The target is the non-heme iron oxygenase ferredoxin subunit from a Chloroflexota bacterium.

Target sequence: MPFSRPACQEPDCVFVPIALVEDLPPGERLFVHIDEWDVVLFNLDGQIFALEDRCTHAGRPIGEGEIEDGVLTCPYHGSRFDVRTGAVVAPPATEPLLAFPVRVVDGLIALGLPAF

Starting minibinder sequence: GLYIDNYFPSKKRKRRVPYNRAEFTLDKKGNKPRFKIVEPEEDEEDEEVKEFLKEKAKEGKIYTNPKDFLKDMRKDRREFIKKIEQ

The two are predicted to dock like this:
């Protein structure tokens, strides 16, 4: 299985500003729908990560799942994923979550998307 | 363009509820972002939410500075909470 599943390769990503850093403090989450994706953003210890809010096991929303030591647990069937990369940590999921590159520049959070 | 829906995690409604919808585009050169506040999707079931979004769209705001757009979205979120969530 692939270790990670980026939504785009960074040289080819188009970065879209979607939030102010100050509106996503450490330990908080932010939900946005952009184009065809539901995306959840996490602030883990000052670093911001973005994953598709769609568990790869059964397609259910995952963004409200518990996080412990950077590991997100899907509340429906217990699949676990690394928040920083989207990689599978525990079954039943076998595919990584879709991960969006993130840039933080001048207080803006920008989400990397495939060209459109 | 791309459509962006910004959500509020409503405890009252037990779901995430859009308080803002914008169309993102780039200029002819592909260098300058533009955000335009737009009407909600027709399938939004909550009439109170739909009306709020329609009122914001009628204001006709267009932004070319991302910080201005995002700060106004924060203002929209605060207004949404006061008028809709209470």

All structures and outcomes here are computed predictions, and none has been tested by experiment.

The first mutant changes the binder's aspartate 5 to glutamate and is predicted to improve binding. Either residue, sitting in the first strand, makes a backbone-to-backbone hydrogen bond with the target's His33, so the contacts do not explain the gain. Glutamate generally suits a β-strand better than aspartate, which may steady the pairing. This mutant becomes the parent.

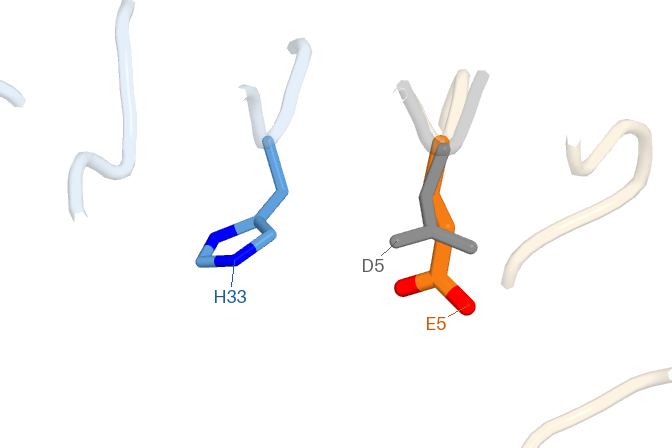
Aspartate 5 to glutamate beside the target's His33, with the old side chain in gray, the new one in orange and target residues in blue. Each close-up shows one of several predicted models, with close polar atoms joined by dashes; a bond that most other predictions lack is treated as absent in the text.

Changing the neighboring asparagine 6 to isoleucine is predicted to destabilize the complex severely. Asn6 only grazes the target's Ile18, Phe31 and Val32, yet with isoleucine the binder cannot be placed reliably. There are thus no trustworthy new contacts to explain the loss, and the parent stays.

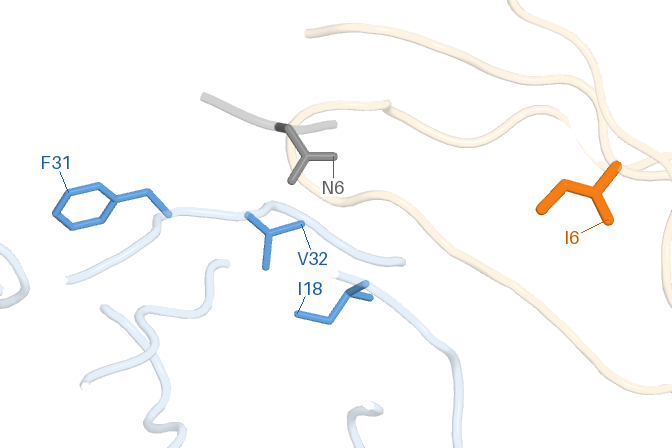
Asparagine 6 to isoleucine, overlaid on the parent's pose, with the target's Ile18, Phe31 and Val32.

In the second helix, leucine 70 to methionine comes out level with the parent. Leu70 rests against the target's Ile18, Ala19 and Leu20. Methionine covers the same nonpolar patch and also reaches Pro17, while the binder's Pro66 picks up the target's Leu108. The added contacts bring no clear benefit, so leucine is kept.

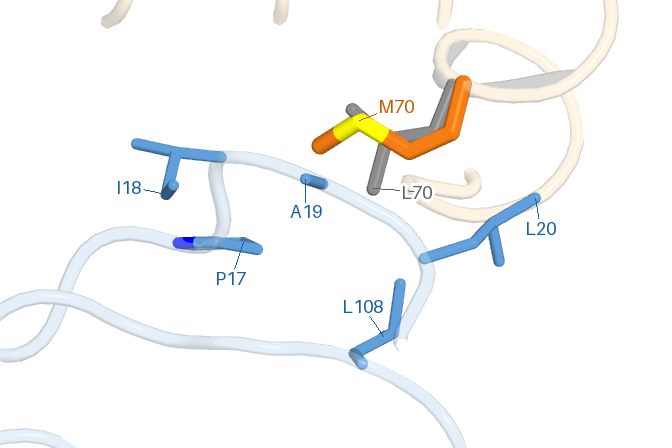
Leucine 70 to methionine, with the target's Pro17, Ile18, Ala19, Leu20 and Leu108.

With asparagine 6 changed to tryptophan, the mutant is expected to be a stronger binder. Where asparagine hardly meets the target, tryptophan lies against Val32 and forms a hydrogen bond to the backbone of Ile18. Its indole ring offers both a broad nonpolar face and an NH donor, which plausibly suits a spot where a hydrophobic side chain adjoins an available backbone carbonyl. The new parent carries Glu5 and Trp6.

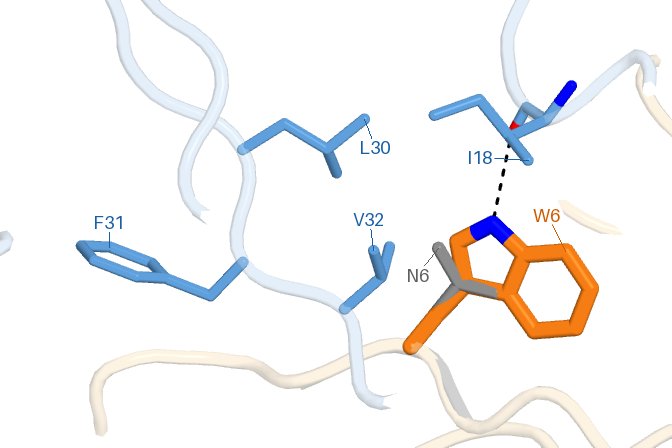
Asparagine 6 to tryptophan, with the target's Ile18, Leu30, Phe31 and Val32.

Trimming glutamate 5 to alanine leaves predicted binding about the same. The backbone hydrogen bond to the target's His33 survives, suggesting that glutamate's length and charge contribute little. Glu5 remains in the parent.

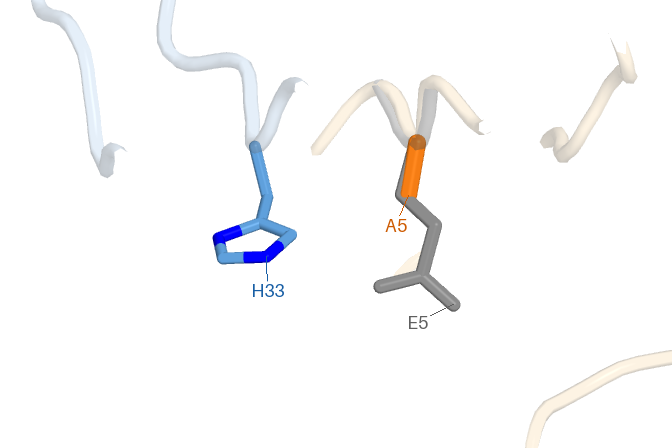
Glutamate 5 to alanine, next to the target's His33.

Tyrosine 3 to glutamine, also in the first strand, makes no real difference to the prediction. Both residues bond through their backbone to that of the target's Asp35, an interaction that needs no aromatic ring. The substitution is not carried forward.

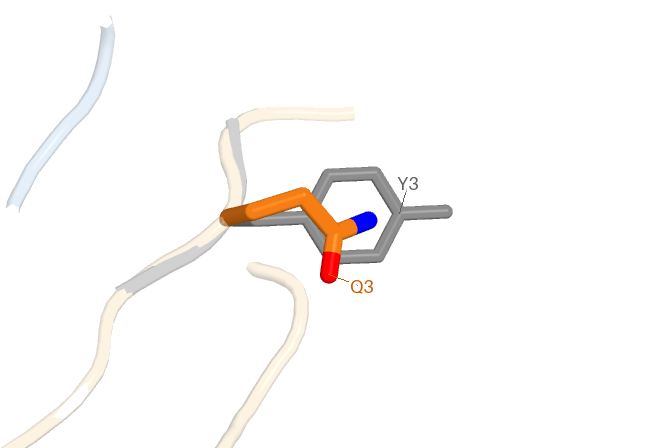
Tyrosine 3 to glutamine, with no target residue near enough to be drawn.

Changing tyrosine 3 to phenylalanine is predicted to be neutral. The hydroxyl goes, but the main-chain bond to the target's Asp35 persists. This side chain appears to have little role in recognition, and Tyr3 stays.

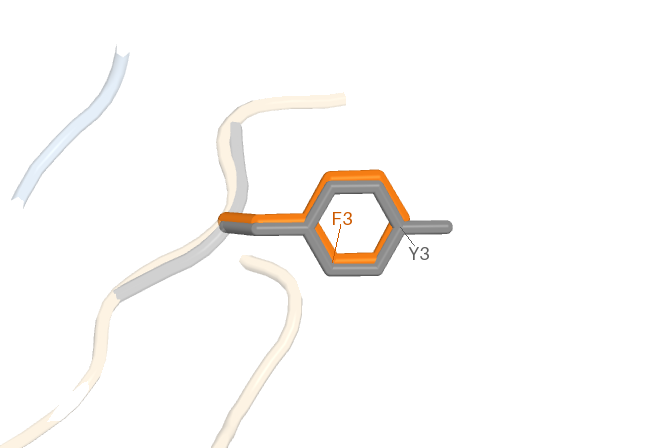
Tyrosine 3 to phenylalanine, with no target residue within drawing range.

In the second strand, arginine 16 to lysine is expected to bind about as well as the parent. Arg16 leans on the target's Phe31 and forms salt bridges with Asp53 and Glu64. Lysine keeps the Phe31 and Asp53 interactions but gives up Glu64, so that bridge seems dispensable while a long, positive side chain is present. Arginine is retained.

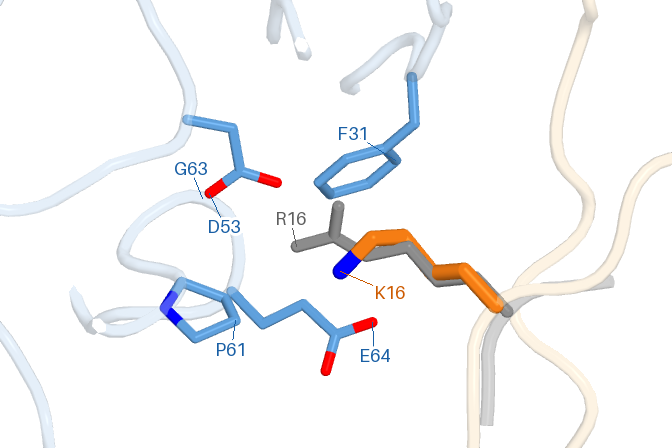
Arginine 16 to lysine, with the target's Phe31, Asp53, Pro61, Gly63 and Glu64.

The mutant with tryptophan 6 changed to phenylalanine comes out far behind in the prediction. Phenylalanine still touches the target's Val32, but its smaller ring has no donor, and the hydrogen bond to the Ile18 backbone disappears. Taken with the isoleucine result, this suggests that hydrophobic bulk alone is insufficient here. Tryptophan's hydrogen bond probably matters, although its greater size may count too. Trp6 stays.

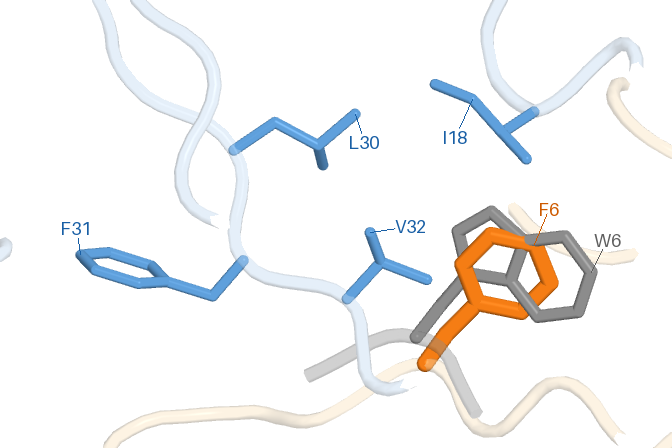
Tryptophan 6 to phenylalanine, with the target's Ile18, Leu30, Phe31 and Val32.

Reversing a charge, glutamate 5 to arginine, neither improves nor impairs predicted binding. Arginine preserves the backbone bond to the target's His33 and also lays its side chain against that residue. Neither the opposite charge nor the added packing seems to matter, and the parent is unchanged.

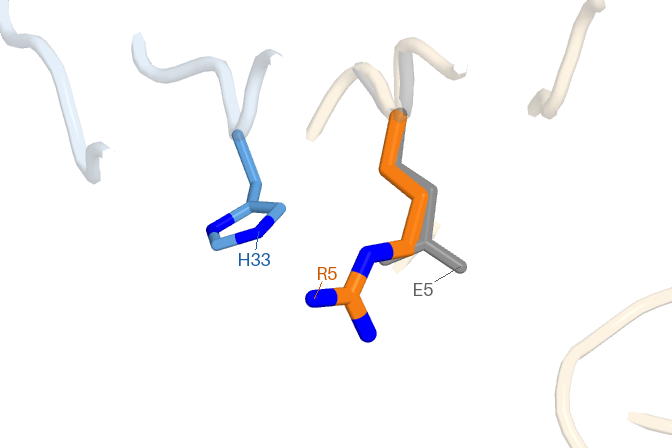
Glutamate 5 to arginine, alongside the target's His33.

Glutamate 5 to tyrosine ties with the parent in the prediction. Like arginine, tyrosine adds side-chain contact with the target's His33 to the existing backbone bond, and it is not adopted. Since alanine, arginine and tyrosine all match glutamate, the earlier gain probably owes more to removing aspartate than to anything special about its replacement.

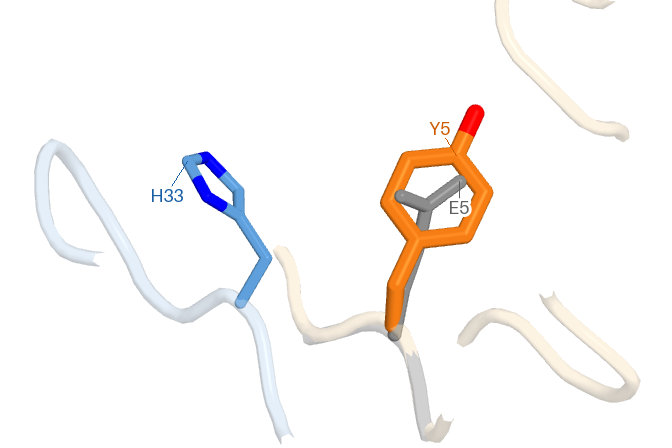
Glutamate 5 to tyrosine, shown with the target's His33.

In the second helix, arginine 74 to glutamate has no appreciable effect on the predicted stability of the complex. Arg74 forms salt bridges with the target's Glu22 and Asp23 and presses against Asp23. Glutamate keeps the packing, but loses the bridges and brings a like charge close to Asp23. Elsewhere, the binder's Pro9 gains contact with the target's Phe31. That may compensate, or the bridges may be worth little, as is common for ion pairs exposed to water. Arg74 is kept.

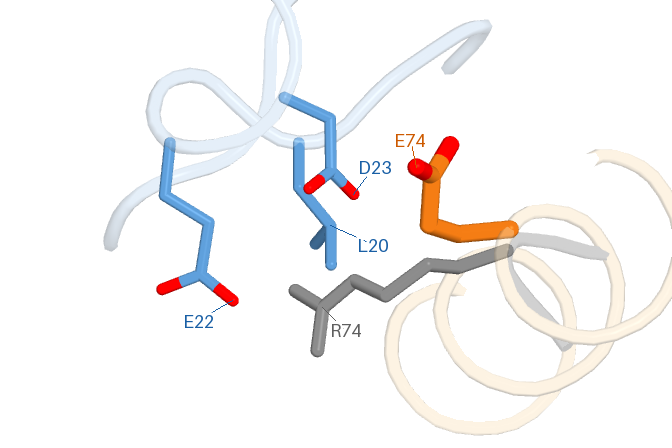
Arginine 74 to glutamate, with the target's Leu20, Glu22 and Asp23.

Substituting isoleucine 4 to histidine in the first strand is predicted to impair binding greatly. Both side chains touch the target's Ile34, but in the mutant the binder's Leu2 loses its contact with Ile34, and its Phe24 parts from the target's Pro17. A flat, polar imidazole likely fits this hydrophobic cluster poorly and unsettles the surrounding packing. The parent keeps Ile4.

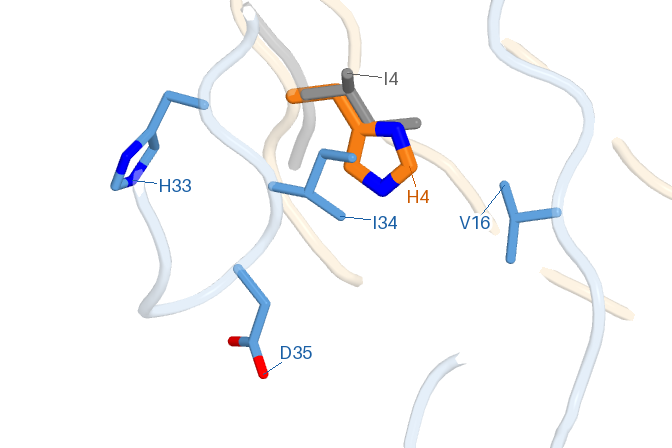
Isoleucine 4 to histidine, with the target's Val16, His33, Ile34 and Asp35.

Lysine 71 to arginine, in the second helix, is expected to give neither a stronger nor a weaker binder. Each residue merely brushes the target's Leu20, so exchanging one long, positive side chain for another alters little. Lys71 remains.

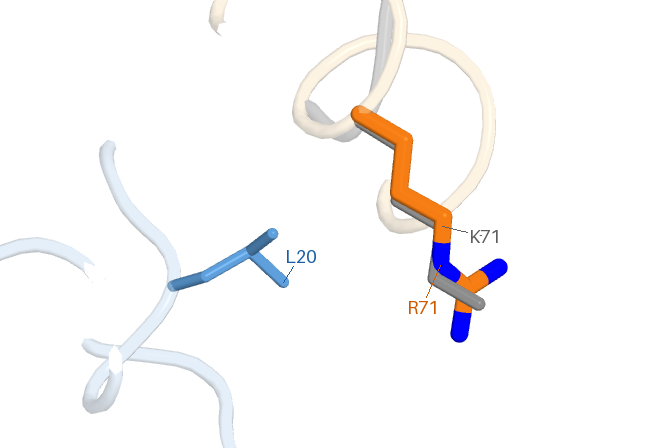
Lysine 71 to arginine, near the target's Leu20.

Changing leucine 70 to proline puts the mutant far behind in the prediction. Leucine's contacts with the target's Ile18, Ala19 and Leu20 give way to an uncertain binding pose. Proline lacks the backbone NH that a helix needs, and it cannot reach as far as leucine or methionine, so it probably both distorts the helix and uncovers the patch. The substitution is dropped.

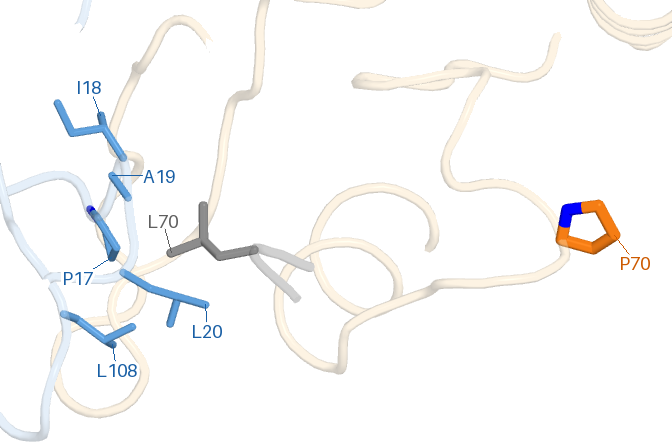
Leucine 70 to proline, superimposed on the parent's pose, with the target's Pro17, Ile18, Ala19, Leu20 and Leu108.

Phenylalanine 24 to leucine, in the second strand, leaves predicted binding essentially unchanged. Phe24 spans the target's Val16, Pro17 and Phe116, whereas leucine holds only Val16. Meanwhile, the binder's Leu26 comes to rest on Phe116 and its Pro9 on Phe31, which may make up for the smaller side chain. Phe24 is retained.

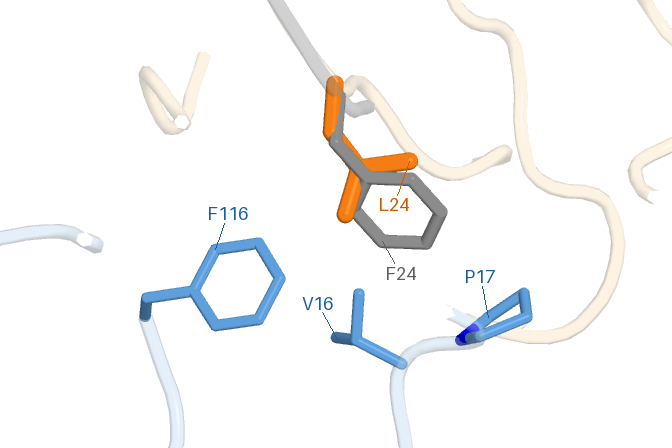
Phenylalanine 24 to leucine, with the target's Val16, Pro17 and Phe116.

The best design overall combines aspartate 5 to glutamate with asparagine 6 to tryptophan. It has a confidently modelled interface and is expected to be a much stronger binder than the starting design.

Final sequence: GLYIEWYFPSKKRKRRVPYNRAEFTLDKKGNKPRFKIVEPEEDEEDEEVKEFLKEKAKEGKIYTNPKDFLKDMRKDRREFIKKIEQ

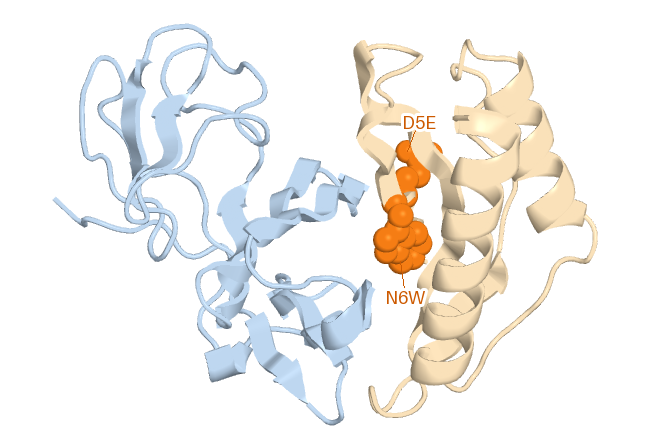
The whole final complex, with the target in pale blue, the binder in pale orange and the changed side chains, Glu5 and Trp6, as orange spheres.

For this target, the predictions favor a binder whose first strand pairs with the target's backbone, from binder positions 3, 5 and 7 to Asp35, His33 and Phe31, respectively. Positions 3 and 5 accept varied side chains, although aspartate is best avoided at 5. The positions between them are more demanding. Position 4 favors hydrophobic isoleucine over histidine against the target's Ile34. Position 6 favors tryptophan, which can both cover Val32 and hydrogen-bond to the Ile18 backbone, while isoleucine and phenylalanine fare badly there.

Beyond that strand, the predictions favor a helix-compatible hydrophobic residue at binder position 70, leucine or methionine but not proline, over the target's Ile18 to Leu20. Phenylalanine or leucine serves at position 24 against the target's Val16. Charged contacts appear more forgiving: arginine or lysine works at 16 and 71, and even a charge reversal is tolerated at 74.